The site on this Synechococcus protein, a coenzyme Q-binding COQ10 START domain-containing protein, posed a problem of mixed chemistry. A binder had to cover leucine, isoleucine, proline and phenylalanine side chains, many of them on loops, while accommodating the acidic and polar groups beside them.

Target sequence: MLFLLLTPQPVEPPPLRPALQRVQTSSRVQLLRRGEQATLSMQVPVPIDRAWAVLTNYARTFAAMQDVAAVQLVSRQGQKLRLKQVLQAPYTFGLRINVLLEGEENPQSRSLRYRLVRGENIRALSGEWTLTQDAGGTLVRHTIRLQPEIPGLLQSSFRSLHDASLRQSFETLRQLMLGPALSDNRVPSNSATTTTTPSPLSVKAKG

Starting minibinder, 70 residues: MSFFDNFNDEELDVFIDAFREVKRARREGRPPDTAFLRFLSRYFSNEQLDYREREIKAIKRRQRALSGES

A model of the two together, with the target as the first chain:
């Protein structure tokens, strides 16, 4: 969103965050920040297999997030995958940031680890998603460490803006796990090789 | 409301200094020294940086007026 305000042409700036107007703030999303690391968690009253299917449908799920301007599953080999994203959000100061991530799924533990292979203005980016079944459904946890290459005086504002975006993305994920998509069929996260219908944005090629 | 309304006076100066350094590096025919400055240089012309600097200066004036430093 910040980049739309800084485009090459003087145009009427768009509303800051249209998705903020649509995404409900939820106190059910917990965030603990320690320096460059943030850990988010939420309880979602759905079976763990459904939560896992939504999480691992990378193209659909991350394309729904406000801070992801584009996403492509570049390759998949077994449990290893590469994901290309374009990030654009207040924490990127509105700039489009291209990143290439490498991830590894562990379906037995319902976990996903990822790290940055290459990214613009990012010194380090890594994290882990974990899903745990509990009495109320599924506990979703995401730990992320992000080290941007920005001036030191902007670091505090970066972390604050990043936290806001992380909460919003978690709420979006929660809504996808709960949502009416249940009545529209399962999210086809396990069938990345069956994307025979072209998507204009999210899937470049089968891995 | 401007994106830059989210920043305090010191942070706004960081943006102004960055914009000016990008313009200086261009005049001197050299790349800017940091990854952040090189990124700004890829995205913004001098005219766009000038526009954003004026926007930031207006915000700083408003902040000072609210603090009684007019």
């Amino acid at each position: 969103m910040l980049f739309l305000l800084l485009t090459p042409q003087p145009v009427e700036p768009p509303p800051l965050r249209p998705a903020l107007q649509r995404v409900q703030t939820s106190s059910r999303v917990q965030l603990l920040r320690r320096g460059e690391q943030a850990t988010l968690s939420m309880q979602v009253p759905v079976p763990i297999d459904r939560a896992w299917a939504v999480l691992t449908n990378y193209a659909r799920t991350f394309a729904a997030m406000q801070d992801v301007a584009a996403v492509q599953l570049v390759s998949r080999q077994g449990q290893k995958l590469r994901l290309k994203q374009v990030l654009q959000a207040p924490y990127t100061f509105g700039l489009r940031i291209n990143v290439l991530l490498e991830g590894e799924e562990n379906p037995q533990s319902r976990s996903l680890r990822y790290r940055l292979v290459r990214g613009e203005n990012i010194r380090a980016l890594s994290g882990e998603w974990t899903l745990t079944q509990d009495a109320g459904g599924t506990l979703v946890r995401h730990t992320i460490r992000l080290q941007p290459e920005i001036p030191g005086l902007l670091q505090s504002s970066f972390r604050s803006l990043h936290d806001a975006s992380l909460r919003q993305s978690f709420e979006t994920l929660r809504q996808l796990m709960l949502g009416p998509a249940l009545s529209d069929n399962r999210v086809p996260s396990n069938s990345a090789t069956t994307t025979t219908t072209p998507s204009p944005l999210s899937v470049k090629a089968k891995g | 409301m401007s994106f830059f309304d989210n920043f305090n006076d010191e942070e706004l100066d960081v943006f102004i200094d960055a914009f000016r350094e990008v313009k200086r590096a261009r005049r001197e025919g050299r790349p800017p020294d940091t990854a952040f400055l090189r990124f700004l240089s890829r995205y913004f012309s001098n005219e766009q940086l000038d526009y954003r600097e004026r926007e930031i200066k207006a915000i700083k004036r408003r902040q000072r007026a609210l603090s009684g430093e007019s």

At the start, the binder's first helix lay against target P151, L153 and L154, and binder E11 hydrogen-bonded to target S157. The second helix presented F36, F39 and Y43 to a surface that included target F93, L95 and R96. All structures and binding effects here were predicted rather than measured, and they may be mistaken.

## Variant 1: F39L

Swapped into the starting design, F39L was predicted to boost binding greatly. On the binder's second helix, phenylalanine had rested against target L95, I97, E120 and N121. Leucine kept all of these but E120, the binder shifted, and its F7 reached target L154. A smaller, still hydrophobic side chain may have let the whole interface settle better. This variant became the working design.

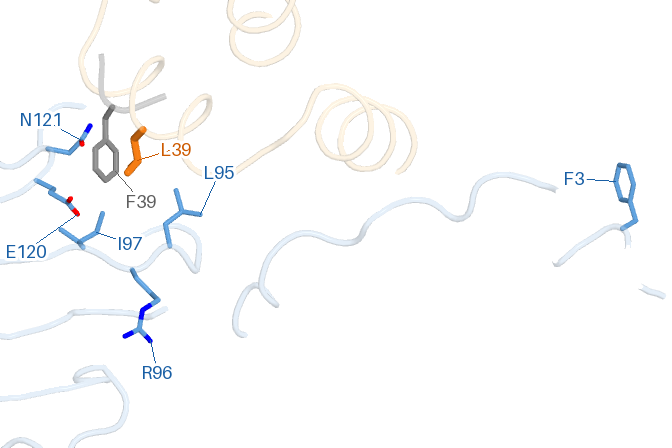
F39L beside target L95, I97, E120 and N121, with the old side chain in gray, the new one in orange and target residues in blue. Throughout, dashed lines are the polar contacts of just the one model drawn; some don't hold up in repeat predictions, and the text doesn't count them.

## Variant 2: Y43N

The complex bearing Y43N was likely about as tight as that of the working design. Tyrosine, on the second helix, had touched target L95 and hydrogen-bonded to the backbone of target R96. Asparagine retained only the L95 contact, suggesting that neither the ring nor that bond was essential. Y43 stayed.

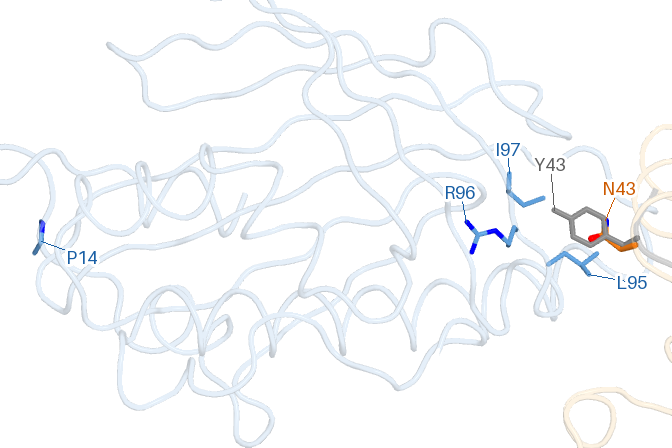
Y43N beside target L95, R96 and I97.

## Variant 3: E11V

E11V seemed to diminish the predicted affinity. Valine still met target L154 from the first helix, but could not reproduce glutamate's hydrogen bond to target S157. The binder also moved, and its F7 lost target L154. The polar tip of E11 may have helped hold this end of the interface in register, and the change was dropped.

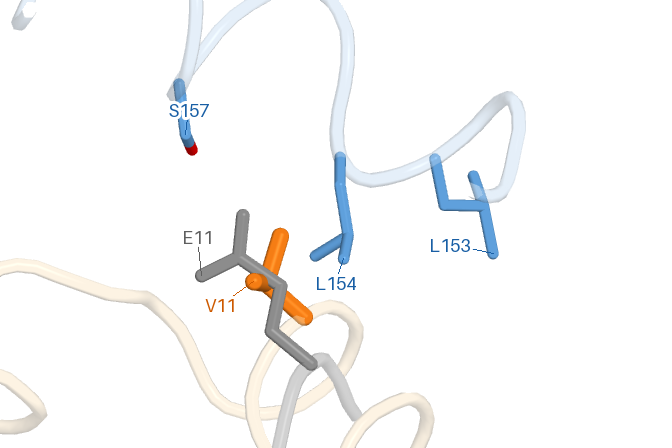
E11V near target L153, L154 and S157.

## Variant 4: L39I

In modelled binding, the L39I variant underperformed the working design. Isoleucine kept target L95 and N121 but lost I97 as the binder shifted. It has the same volume as leucine but branches closer to the backbone, so shape was the likely difficulty. Leucine was retained.

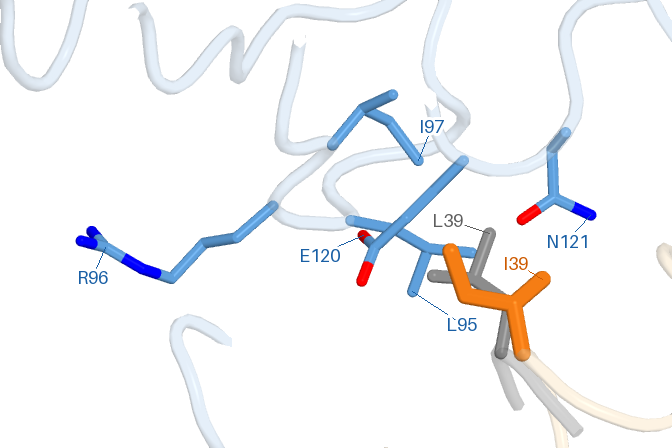
L39I among target L95, I97, E120 and N121.

## Variant 5: F36L

Computed affinity following F36L turned out much lower. From the second helix, the phenylalanine ring had spanned target F93, I150, P151 and L154, whereas leucine reached only P151 in a shifted complex. A broad, flat side chain apparently bridged this hydrophobic patch as a shorter one could not. F36 stayed.

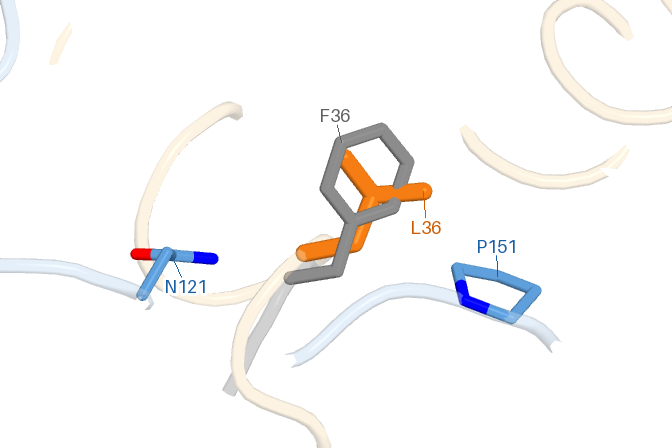
F36L near target N121 and P151, with the old binder laid onto the new pose.

## Variant 6: F3I

The F3I variant probably bound more strongly, according to the prediction. In the binder's opening loop, isoleucine touched target P90 and F93, just as phenylalanine had. The visible gain was nearby, where binder F7 now met target L161, perhaps because the smaller residue let the loop sit differently. F3I joined F39L in the working design.

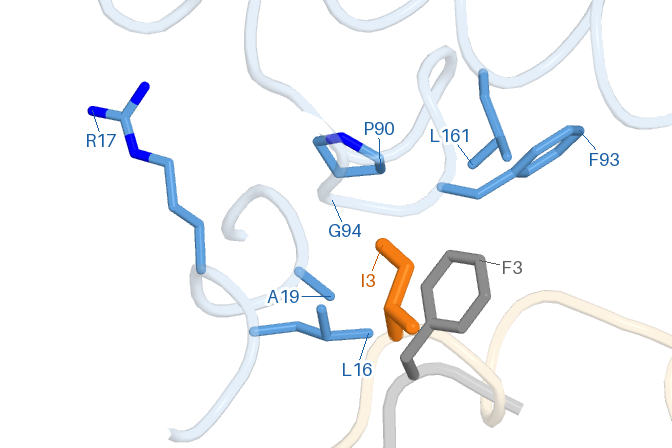
Binder change F3I near target P90, F93, G94 and L161.

## Variant 7: E11Y

Introduced into the working design, E11Y was predicted to impair binding severely. Glutamate had lain against target L154 and bonded to S157; with tyrosine, the binder could not be placed reliably. Taken with the valine result, this suggested a need for a slender side chain with a well-placed hydrogen-bond acceptor. E11 was kept.

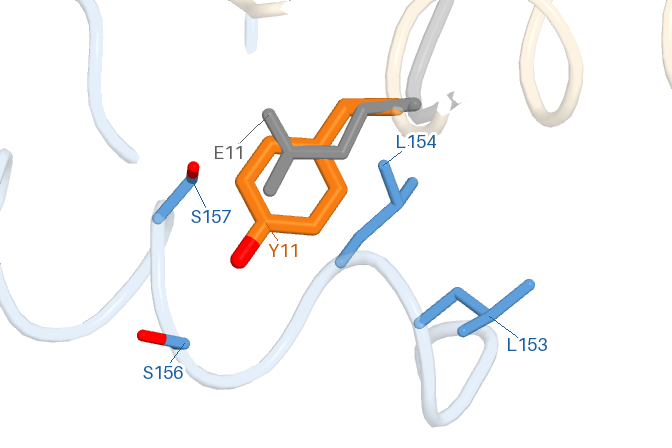
E11Y laid onto the earlier design's pose, near target L153, L154 and S157.

## Variant 8: E10Q

With E10Q, the modelled complex was about as tight as before. Both glutamate and glutamine leaned on target L153 from the first helix. That contact plausibly used the carbon stem they share, leaving the charge with little role. The change was not adopted.

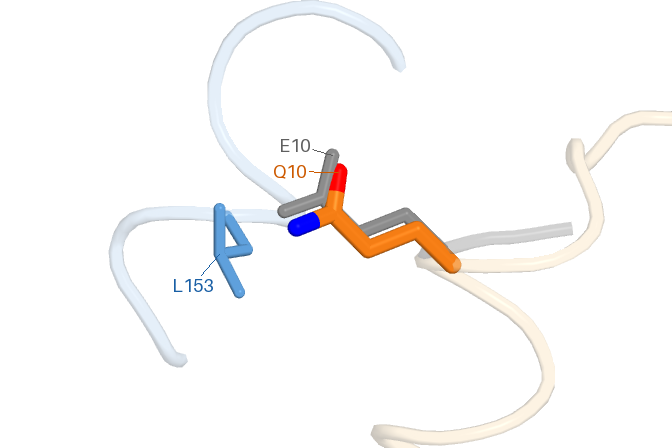
E10Q beside target L153.

## Variant 9: N8D

N8D seemed to leave predicted affinity intact. Neither asparagine nor aspartate made a lasting contact with the target from this binder loop position, which may explain why the added negative charge was tolerated. The working design kept N8.

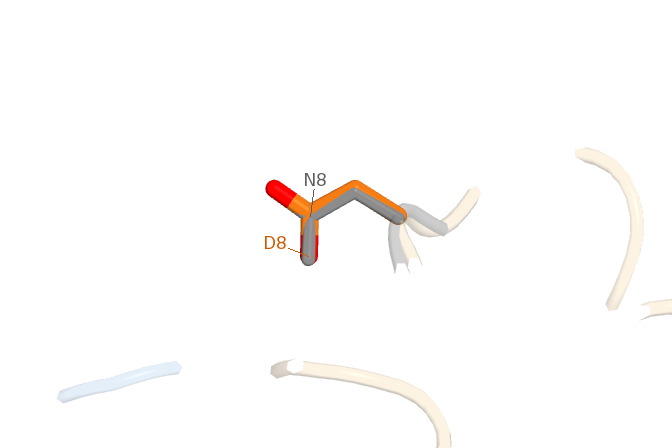
N8D with the old binder laid onto the new pose and no target residue close enough to be drawn.

## Variant 10: N6S, A35D and R52F

The variant combining N6S, A35D and R52F fell far short of the working design in predicted binding. Binder N6 had touched target L161, while A35 had met target E149 and bonded through its backbone to target N121. R52, on the binder's third helix, had no persistent partner on the target.

No dependable arrangement emerged for the new complex. Aspartate near E149 could have caused charge repulsion, but the effects of the three changes could not be separated. All were discarded.

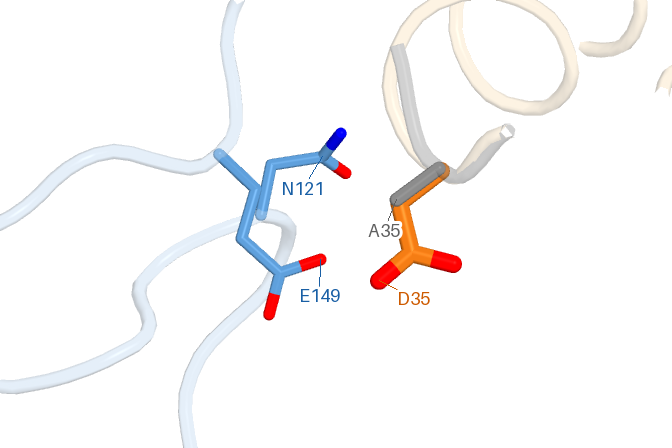
A35D laid onto the earlier design's pose, beside target N121 and E149.

## Variant 11: E47N

Computed affinity after E47N came out far lower. This glutamate on the binder's third helix had made no stable contact with the target, and the variant's placement was uncertain, so the contacts did not explain the loss. Weaker helix formation or altered long-range electrostatics were only possibilities. E47 stayed.

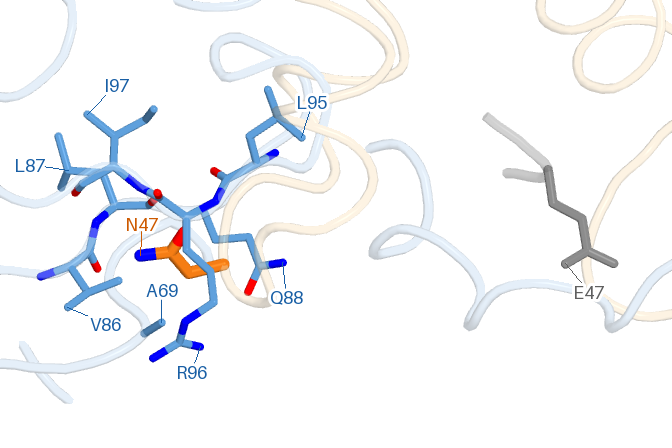
E47N laid onto the earlier design's pose, with target Q88, L95, R96 and I97.

## Variant 12: I3F, N6H and Y51E

The variant carrying I3F, N6H and Y51E was expected to bind less strongly. The binder shifted, although position 3 still met target P90 and F93, and position 6 still met target L161. Position 51, on the third helix, engaged the target in neither form. The loss agreed with the earlier preference for isoleucine at position 3, but the other changes could have contributed. None was kept.

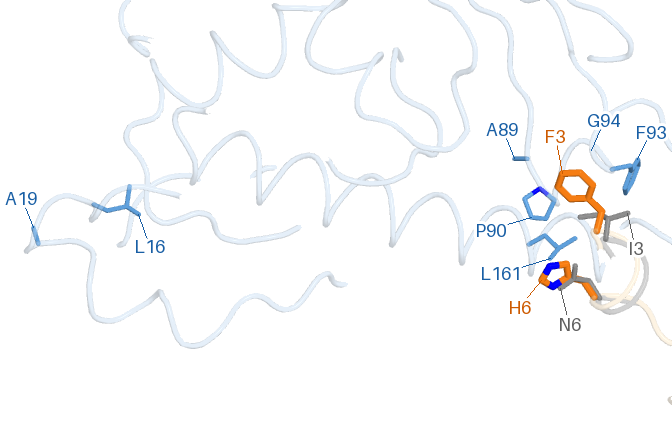
I3F and N6H near target P90, F93 and L161.

## Variant 13: E10D, A35G and F36Y

Swapped in together, E10D, A35G and F36Y weakened the predicted binding. The shorter D10 lost target L153. G35 formed a backbone hydrogen bond to target E149, replacing alanine's packing there and its bond to target N121. Y36 held target I150 and P151 but lost F93 and L154. As the binder moved, its I3 gained target G94 and its L39 lost target I97.

A hydroxyl may have suited the hydrophobic patch poorly, and glycine may have loosened the helix, but neither effect was isolated. The working design stood.

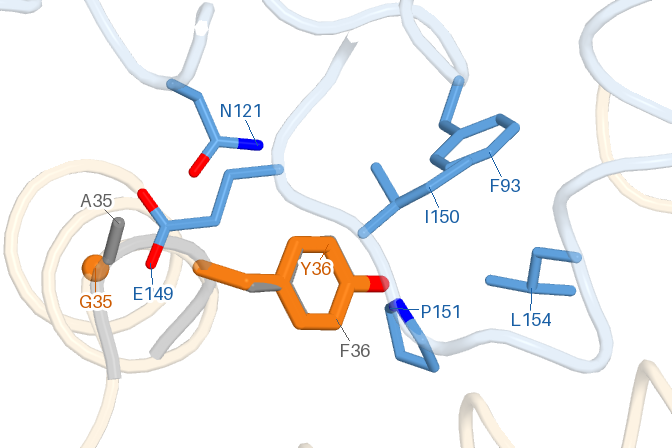
F36Y and A35G among target F93, N121, E149, I150, P151 and L154.

## Variant 14: R27A, L37E and Y43H

The complex bearing R27A, L37E and Y43H was predicted to be tighter than that of the working design. Binder positions 27 and 37, on the first and second helices, had no sustained target contact before or after. H43 preserved tyrosine's packing against target L95 and R96, but hydrogen-bonded to target E120 instead of the R96 backbone. Binder R42 also gained a hydrogen bond to target N121.

Better pairing with this polar edge was a plausible explanation, though H43 could not be credited alone. All three changes were carried forward.

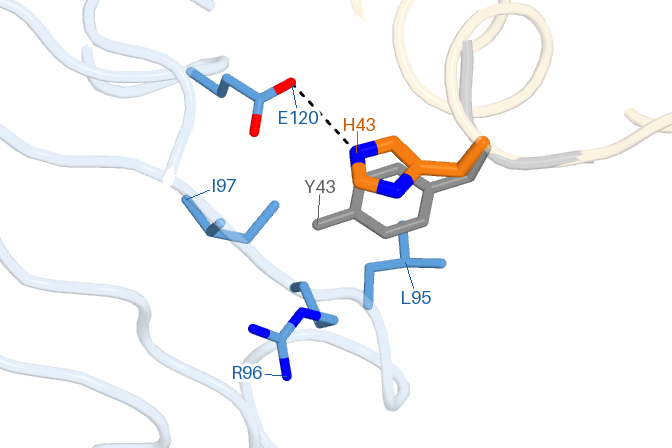
Y43H near target L95, R96 and E120, with the old binder laid onto the new pose.

## Variant 15: L39E

L39E appeared to reduce the computed affinity. In the updated working design, leucine had contacted target L95, E120 and N121. Glutamate touched I97 and N121 and placed its negative charge close to that of E120. Binder R42 and H43 lost their hydrogen bonds to N121 and E120, respectively, while H43 bonded to the target R96 backbone and binder L40 gained target L95. Repulsion probably unsettled the polar edge, and L39 was retained.

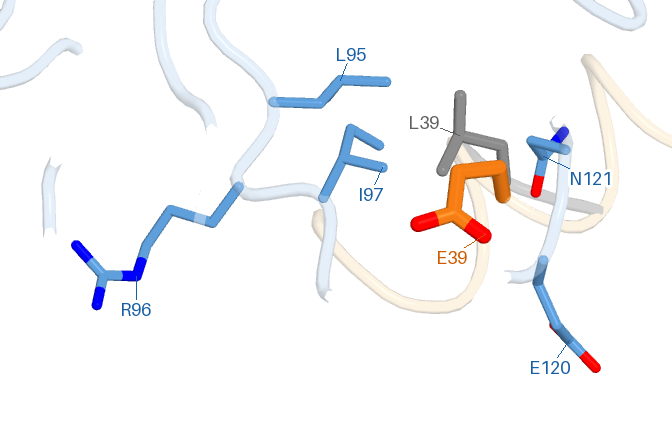
L39E near target L95, I97, E120 and N121, with the old binder laid onto the new pose.

## Variant 16: L39Y

Modelled binding of the L39Y variant lagged far behind that of the working design. Leucine had fitted against target L95, E120 and N121, but tyrosine yielded no trustworthy structure for comparison. Since phenylalanine had also been inferior here, an aromatic ring was probably too bulky. The change was dropped.

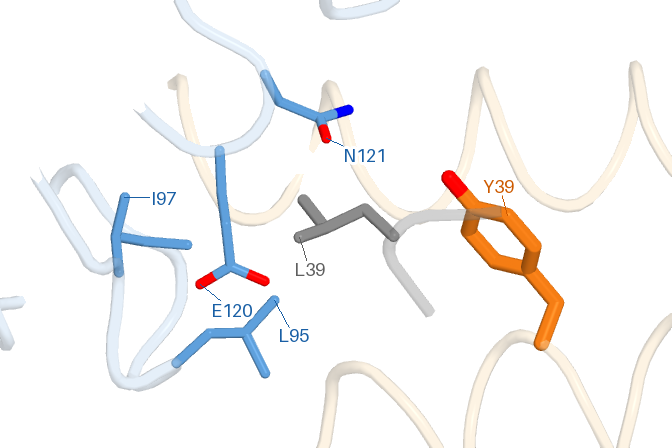
L39Y laid onto the earlier design's pose, among target L95, I97, E120 and N121.

## Variant 17: A35W

Predicted affinity following A35W turned out much lower. Tryptophan kept alanine's backbone hydrogen bond to target N121 and added packing against target E149, so the contacts alone did not account for the decline. A large ring may have been costly to accommodate between these polar residues. A35 stayed.

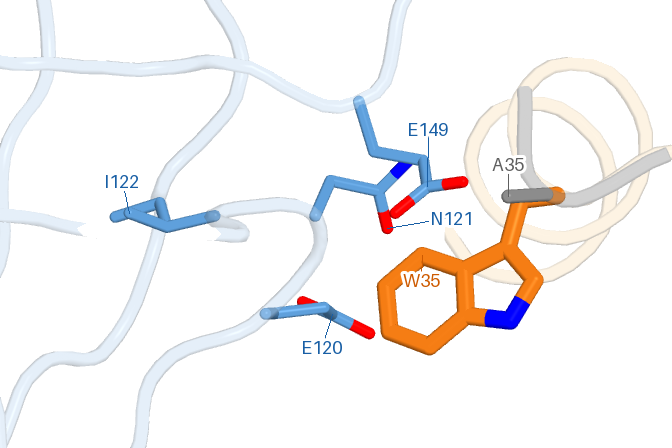
A35W beside target E120, N121, I122 and E149.

## Variant 18: N6F, N8D and L40F

The variant with N6F, N8D and L40F probably bound far less strongly, judging by the prediction. Binder N6 had touched target L161, N8 had lacked a regular partner, and L40 had only grazed target L95. The new complex was too uncertain to interpret. N8D alone had been neutral in an earlier working design, which cast suspicion on one or both added rings. None of the changes was adopted.

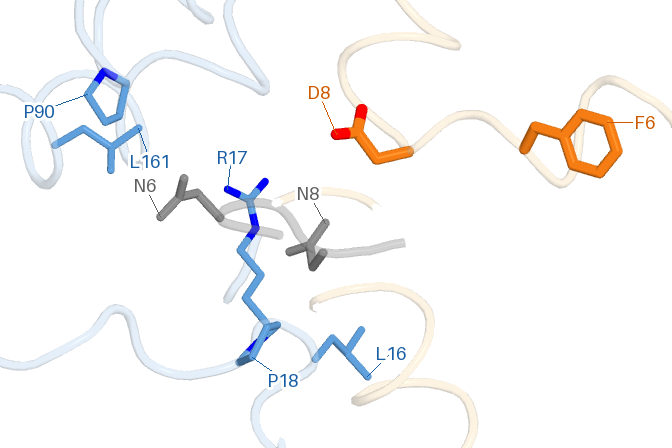
N6F and N8D laid onto the earlier design's pose, near target L16, R17, P18, P90 and L161.

## The resulting design

The best design was variant 14, which carried F3I, R27A, L37E, F39L and Y43H and was predicted to bind far better than the starting design.

Final sequence: MSIFDNFNDEELDVFIDAFREVKRARAEGRPPDTAFERLLSRHFSNEQLDYREREIKAIKRRQRALSGES

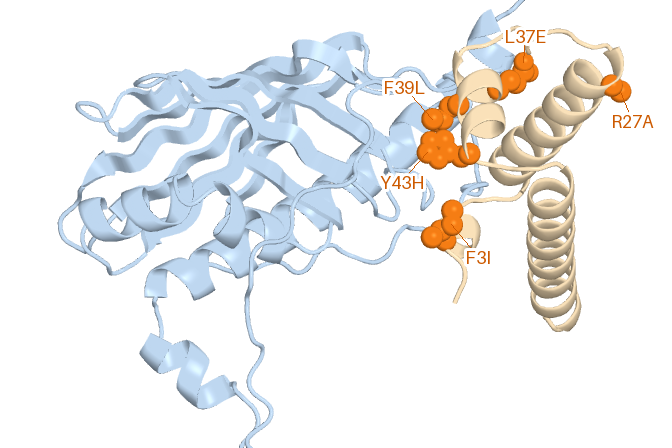
The whole final complex, with the target in pale blue, the binder in pale orange and side chains that differ from the start as orange spheres.

## What the target wanted from a binder

The predictions favored a hydrophobic center with closely matched shapes. Binder F36 bridged target F93, P151 and L154, and leucine was a poor substitute. Binder F7, V14 and F15 shared that surface but were never varied. Aliphatic residues did better than phenylalanine on the flanks: isoleucine at binder position 3, against target F93, and leucine at position 39, against target L95.

Around this center, the predictions favored glutamate at binder position 11 for target S157, and a small alanine at position 35 beside target N121. In the best design, binder R42 formed a salt bridge with target E120 and a hydrogen bond to N121, and binder H43 also bonded to E120, although their separate contributions were not established.

The changes to avoid were aromatic, beta-branched or acidic residues at binder position 39, great bulk at 35, and loss of the hydrogen bond at 11. Conservative changes of charge at positions 8 and 10 were tolerated. A lack of direct contact did not make a position safe to alter, however, since the predictions strongly favored binder E47 over asparagine.